A lone tyrosine sits among the charged, polar and aliphatic side chains of the site we are looking at. It belongs to our target, a Thoeris ThsB TIR-like domain-containing protein from Paenibacillus.

Here is the target sequence: MLPPAKPYKTSLYLSCAWNDRSAFRELVALLQTCRDRGFRFDTFLLPEDHPAAGADNERSLYEAVRGKMKYCQAVLIPADAPSAYSRWINKEIIAATSEMNKPLIAVRPPDSGEPSLIVKQNADRIVGWDAEAIVQAILELSAP

And here is the starting design, a 73-residue minibinder: MTAEEAAEELERYLARLRAGEILDAAEVPRVFELLHEFFRGLQNVPDEAEADRLFNEHSRTLDELVERLEAQQ

Predicted starting complex, target first:
């Protein structure tokens, strides 16, 4: 007989594609509305001033992404994440899907257009701007 | 598939896109399969310096490939 599971924080890697969006803070606030269902979480985001952002080789950039992502149970990316941020966003997606097997969950921001090609081809789940749908996807895909 | 074999196929796709070809939608999943095979293959390169060389040699070209595919939509 196993003891009841303790509520643990779920560590979430937030893609750099959330940077400079008001939606970033709205995303965190949205997730916190599920606290009464026991959803506890931490967020991880690479800051723009990380040394690898100016790195002179692509391996350093990839290692910086991996170094943060390894502590996370799921990766959240905006569904309309543009391919034009390819140095970071492509590396985040490849690290999650090809190397670390982390769930990649795409969240459609309010009033966003079509999901981008890289998201459509790589996301394990695409969900709307809905706290319960997002948390459900996180819990289902990050479950052991 | 080795990382070099995957990279060679990806370079051929990029050459087609650089020449102005629009890939059939049915080919797009293959491109992403090759991207995954490239990174999976890098894990099998025992010399870390060689793995770093392959990664650095191809990563920007592969980013261009994805960007061009996105633009054709």
């Amino acid at each position: 007989m196993l003891p009841p599971a303790k509520p643990y924080k779920t560590s979430l890697y937030l893609s750099c594609a959330w940077n400079d969006r008001s939606a970033f803070r709205e995303l965190v606030a949205l997730l916190q509305t599920c606290r009464d269902r026991g959803f506890r979480f931490d967020t991880f985001l690479l800051p723009e001033d990380h040394p690898a952002a100016g790195a002179d080789n692509e391996r350093s950039l990839y290692e910086a992404v991996r170094g943060k992502m390894k502590y996370c149970q799921a990766v959240l990316i905006p569904a309309d994440a543009p391919s034009a941020y390819s140095r970071w966003i492509n590396k985040e997606i490849i690290a999650a899907t090809s190397e670390m097997n982390k769930p990649l969950i795409a969240v459609r921001p309010p009033d966003s257009g079509e999901p981008s090609l890289i998201v459509k081809q790589n996301a394990d789940r695409i969900v709307g701007w809905d706290a319960e749908a997002i948390v459900q996807a996180i819990l289902e895909l990050s479950a052991p | 598939m080795t990382a070099e074999e995957a990279a060679e196929e990806l370079e051929r796709y990029l050459a087609r896109l650089r020449a102005g070809e629009i890939l059939d939608a049915a080919e797009v999943p293959r491109v992403f399969e090759l991207l995954h095979e490239f990174f999976r293959g890098l894990q099998n390169v025992p010399d870390e310096a060689e793995a770093d060389r392959l990664f650095n040699e191809h990563s920007r070209t592969l980013d261009e490939l994805v960007e061009r595919l996105e633009a054709q939509q």

Every structure and binding effect that follows was predicted by a model, and none was measured in an experiment.

That tyrosine, Tyr62, met the binder's Phe55, as did the target's Glu58 and Arg59. The binder's second and third helices reached from there past the target's Ile94 to its Leu117 and Ile118.

We begin with L62F, which gave a far tighter predicted binder than the starting design. Neither leucine nor phenylalanine at this third-helix position held a lasting contact with the target, so the contacts don't explain the gain. Perhaps the ring improved packing within the binder. The substitution was carried forward.

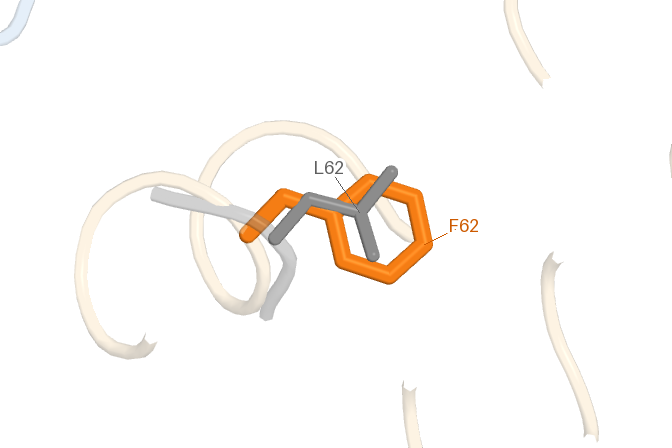
L62F, with the old side chain gray and the new one orange; target residues, blue in other close-ups, are too distant to be drawn. Dashes in these pictures mark polar contacts in a single prediction; the text counts only contacts that most of the models share.

Think of F32S/F55W as a predicted downgrade from the best design so far. The binder's Phe32 had rested against the target's Leu117, Ile118 and Gln121, whereas serine only grazed Gln121 and Asn122. Tryptophan kept Phe55's partners and added the target's Lys91, but the binder's Asn56 lost its hydrogen bonds to the target backbone. Either substitution could have been responsible.

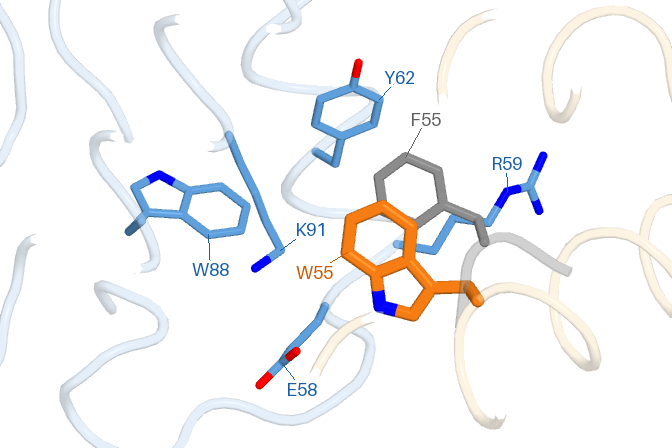
F55W beside the target's Glu58, Arg59, Tyr62, Trp88 and Lys91.

The next change was F32Y, and the modelled outcome was a steep decline in binding. Tyrosine still reached the target's Ile118 and Gln121 but let go of Leu117, and the binder's Val66 parted from Ile118. Only a hydroxyl had been added, which suggests that this largely hydrophobic patch accommodated its bulk or polarity poorly.

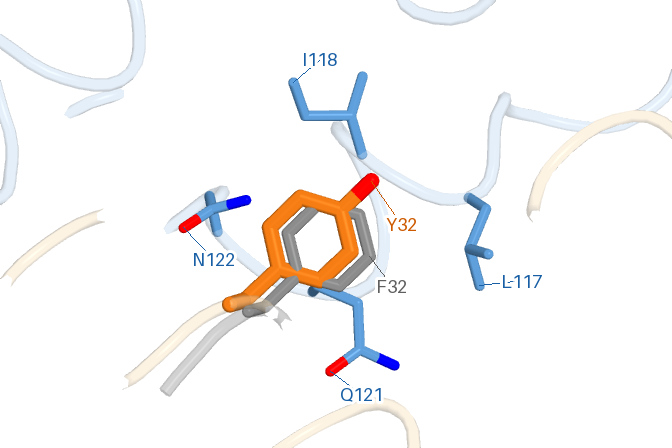
F32Y with the target's Leu117, Ile118, Gln121 and Asn122.

Set D63Q/E70I against the best design so far, and the variant was at a large predicted disadvantage. The binder's Asp63 had hydrogen-bonded to the target's Asn90 and paired with its Lys91, while Glu70 had bonded to the backbone of the target's Leu117. With both carboxylates gone, the binder could not be placed reliably, so we have no new contacts to interpret.

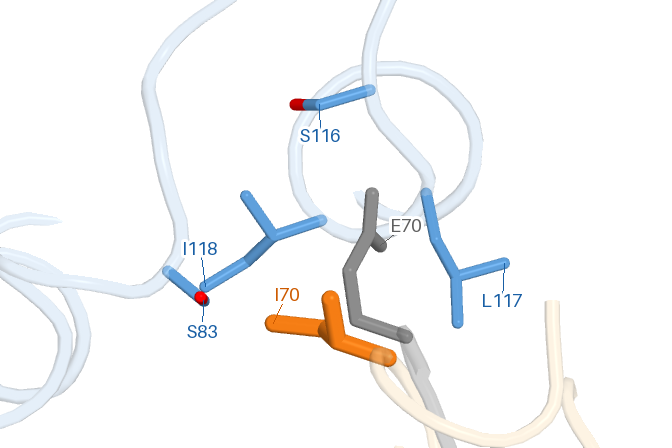
E70I near the target's Ser83, Ser116, Leu117 and Ile118.

In the modelled complex, F55L/R60K sharply reduced affinity. Phe55 had lain against the target's Glu58, Arg59 and Tyr62, and leucine retained only Arg59. Lysine preserved the salt bridge from the binder's Arg60 to the target's Asp56. The missing ring is therefore the likelier cause, although neither substitution was tried alone.

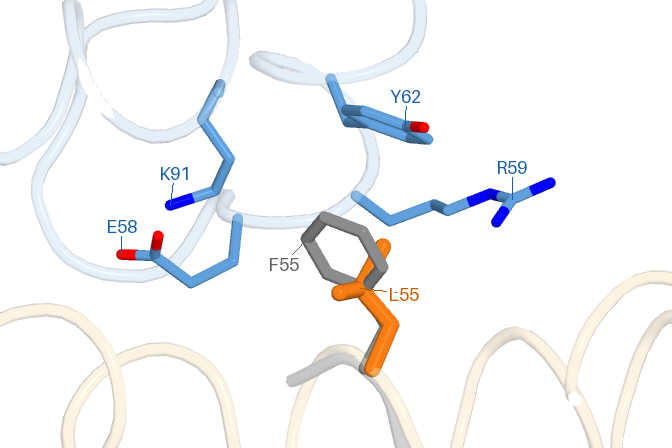
F55L facing the target's Glu58, Arg59, Tyr62 and Lys91.

With F32L/L69W, the result was a far looser predicted binder. Phe32 had covered the target's Leu117, Ile118 and Gln121, while the binder's Leu69 just brushed Leu117. Shrinking one side chain and enlarging the other may have spoiled the fit there, but no trustworthy arrangement of the complex emerged to tell us.

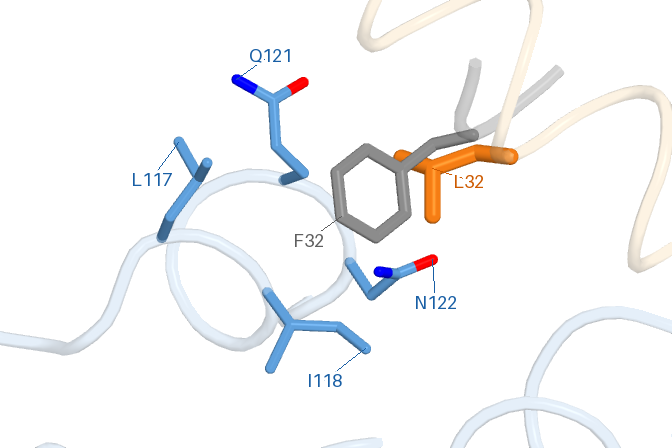
F32L alongside the target's Leu117, Ile118, Gln121 and Asn122.

You can regard D52E/N56E as a step down in computed binding. At binder position 52, glutamate maintained aspartate's salt bridge to the target's Arg59. At position 56, asparagine had hydrogen-bonded to the target backbone at Glu58 and Arg59, and glutamate held only the latter. A longer, negative side chain may have sat badly beside Glu58.

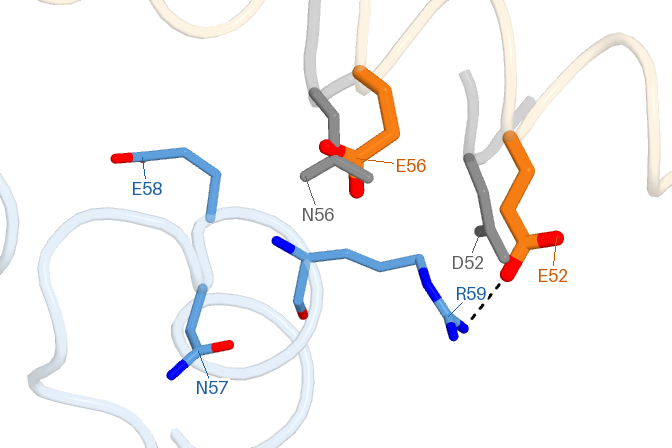
D52E and N56E by the target's Asn57, Glu58 and Arg59.

The binder then received F32Y/F39L, and predicted binding fell a long way. Tyrosine again lost the target's Leu117. Leucine kept Phe39's contact with the target's Ile94 and also reached Tyr62. Since F32Y had caused a large drop by itself, we learn little here about position 39.

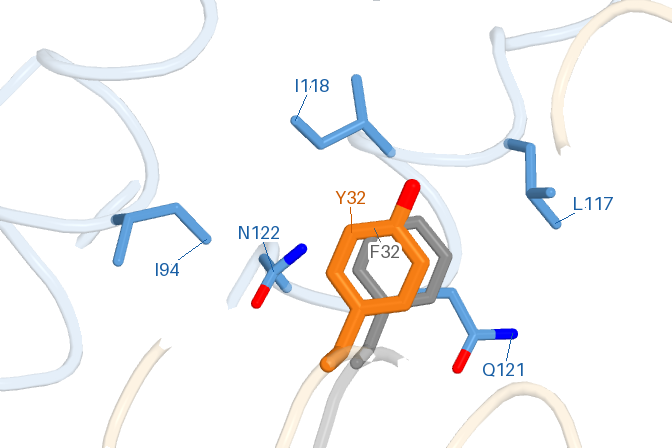
F32Y amid the target's Ile94, Leu117, Ile118, Gln121 and Asn122.

Between P29H/F32V and the best design so far, the predicted advantage stayed with the latter. Histidine formed a hydrogen bond to the target's Gln121, which proline had scarcely reached. Valine, however, kept only Gln121 among Phe32's partners. The new bond probably could not repay the lost hydrophobic contact with the target's Leu117 and Ile118.

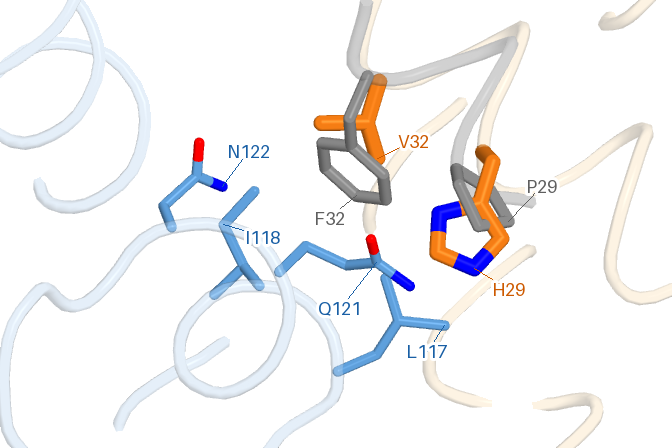
P29H and F32V with the target's Leu117, Ile118, Gln121 and Asn122.

For computed affinity, H36R was roughly neutral. The binder's His36 had hydrogen-bonded to the target's Thr97, Ser98 and Asn122; arginine bonded to Asn122 and simply leaned on the others. Elsewhere, the binder's Gln43 gained a hydrogen bond to the target's Arg66 while Asn56 released the target backbone, so gains and losses may have cancelled. Histidine stayed.

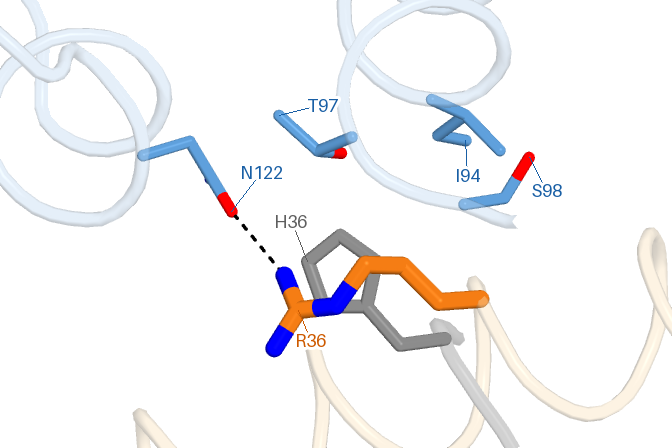
H36R beside the target's Ile94, Thr97, Ser98 and Asn122.

Next under evaluation was F39Q/A51K, predicted to bind more tightly than the best design so far. Glutamine preserved phenylalanine's contact with the target's Ile94, added Ser98, and hydrogen-bonded to Tyr62 and Glu99. An amide plausibly suits those polar neighbours. Neither alanine nor lysine at binder position 51 engaged the target consistently, though lysine's contribution cannot be excluded. Both substitutions were carried forward.

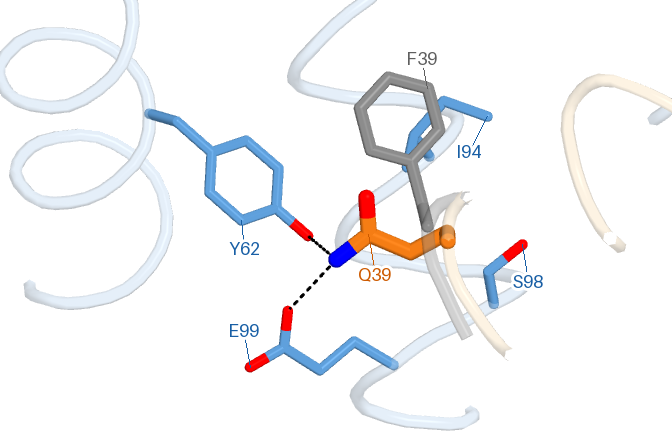
F39Q among the target's Tyr62, Ile94, Ser98 and Glu99.

Think of V66I/E70D as an upgrade to modelled binding. Isoleucine kept valine's contact with the target's Ile118 and extended to Asn90. The shorter aspartate still met the target's Ser116 and bonded to the Leu117 backbone, though it gave up glutamate's packing against Leu117 and its bond to the Ile118 backbone. Fuller packing at position 66 may have helped, as may new links from the binder's Gln43 and Glu48 to the target's Glu99 and Arg59, respectively. The pair was kept.

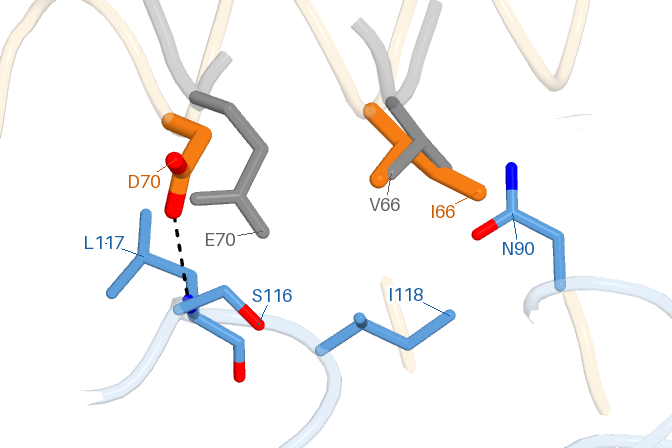
V66I and E70D near the target's Asn90, Ser116, Leu117 and Ile118.

Then came L69K, and the outcome was a decline in predicted binding. Lysine lay against the target's Leu117, which leucine had only skimmed, but the binder lost hydrogen bonds from Gln43 to the target's Glu99 and from Gln73 to its Pro115 backbone. Placing a charge beside a hydrophobic residue may also have carried a cost.

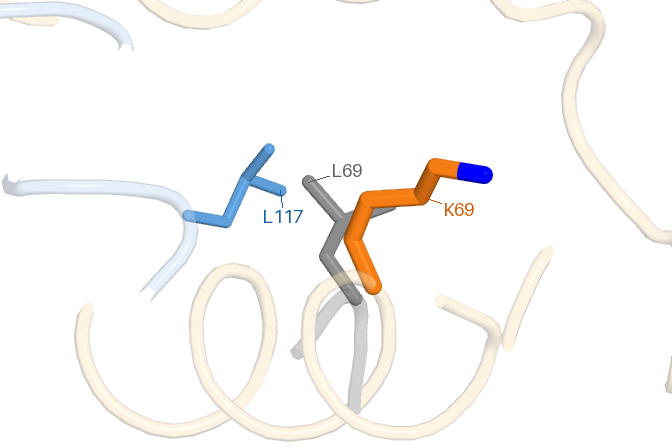
L69K next to the target's Leu117.

E48D/K51Y versus the best design so far was about a tie in computed binding. Aspartate preserved glutamate's salt bridge to the target's Arg59. The binder's Lys51 by now lay against that arginine, and tyrosine did likewise without the like charge. Any relief may have been offset by the binder's Gln39 losing its hydrogen bond to the target's Tyr62. Neither substitution was adopted.

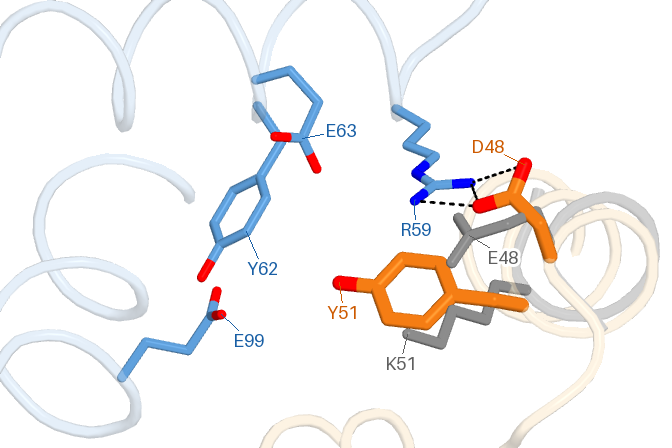
E48D and K51Y with the target's Arg59, Tyr62, Glu63 and Glu99.

In the predicted complex, Q39L lowered affinity greatly. Leucine still touched the target's Tyr62, Ile94 and Ser98, but it could not make glutamine's hydrogen bonds to Tyr62 and Glu99. Because the side chains are similar in size and this substitution came alone, it is our clearest sign that those bonds mattered.

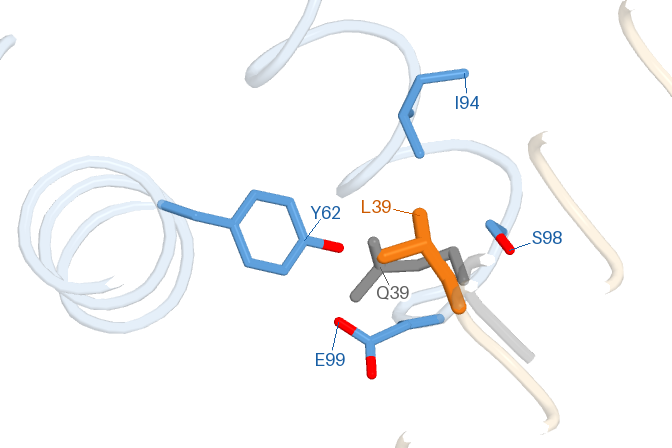
Q39L facing the target's Tyr62, Ile94, Ser98 and Glu99.

When V28I/N56D was evaluated, the result was a looser predicted binder. Isoleucine added the target's Leu117 to valine's contact with Gln121. Aspartate retained asparagine's bonds to the target backbone but lost the hydrogen bond to Asn57. As with glutamate earlier, a negative charge near the target's Glu58 may have been unwelcome, though neither acid was tried alone.

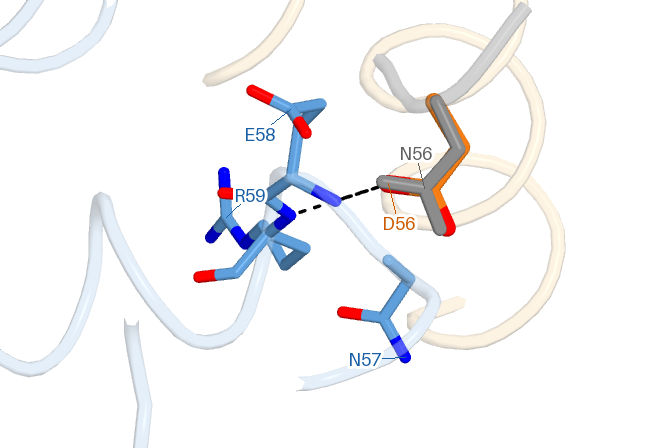
N56D beside the target's Asn57, Glu58 and Arg59.

Count F32V/R60N as a major downgrade to expected binding. Valine once more lost the target's Leu117 and Ile118, keeping only Gln121. The binder's Arg60, which in this design formed a salt bridge with the target's Glu58, became an asparagine that hardly reached Glu58 or Arg87. Both losses could have contributed.

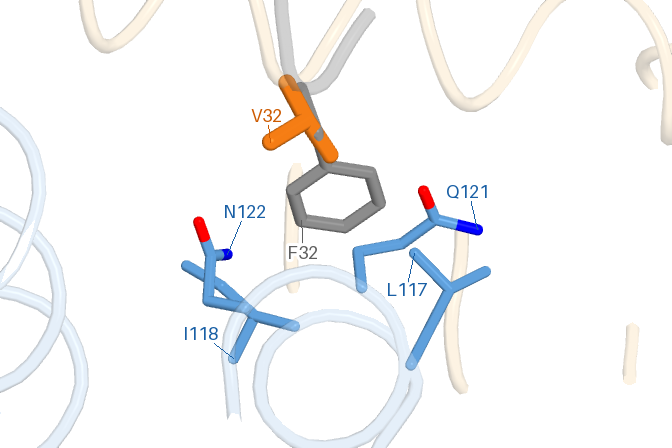
F32V by the target's Leu117, Ile118, Gln121 and Asn122.

So the best design overall carried F39Q/A51K/L62F/V66I/E70D, and it was predicted to bind far better than the starting design, with a confidently modelled interface.

Here is its sequence: MTAEEAAEELERYLARLRAGEILDAAEVPRVFELLHEFQRGLQNVPDEAEKDRLFNEHSRTFDELIERLDAQQ

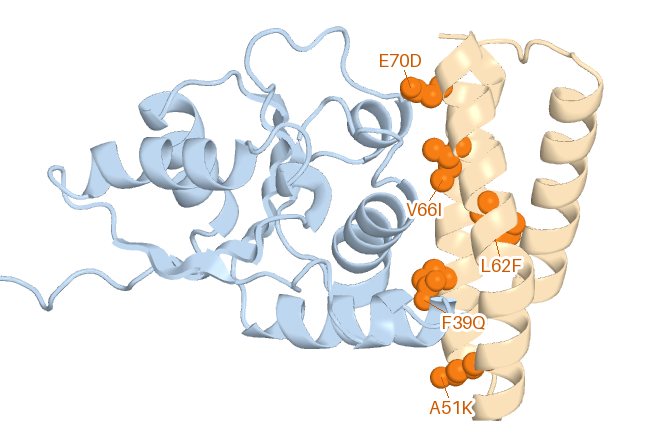
The whole final complex, with the target pale blue, the binder pale orange and the side chains that differ from the start as orange spheres.

What, then, does this target want? The predictions favor phenylalanine at binder position 32, covering the target's Leu117 and Ile118, and glutamine at 39, hydrogen-bonding to its Tyr62 and Glu99. They also strongly favor phenylalanine over leucine at binder position 62, despite its lack of steady target contact.

On the less certain evidence of paired substitutions, they favor the binder's Phe55 against the target's Arg59 and Tyr62, a neutral amide at 56, isoleucine at 66 together with aspartate at 70, and an acid at 63. Acids at binder positions 48 and 52 complement the target's Arg59, and arginine at 60 complements its Glu58. Position 36 accepts histidine or arginine about equally.

The predictions argue against shrinking the binder's Phe32 or adding a hydroxyl to it, against trading Gln39 for a hydrophobic side chain, against lysine at 69 and, more tentatively, against an acid at 56. They favor hydrophobic cover where the target is hydrophobic, and hydrogen-bonding partners where it is polar.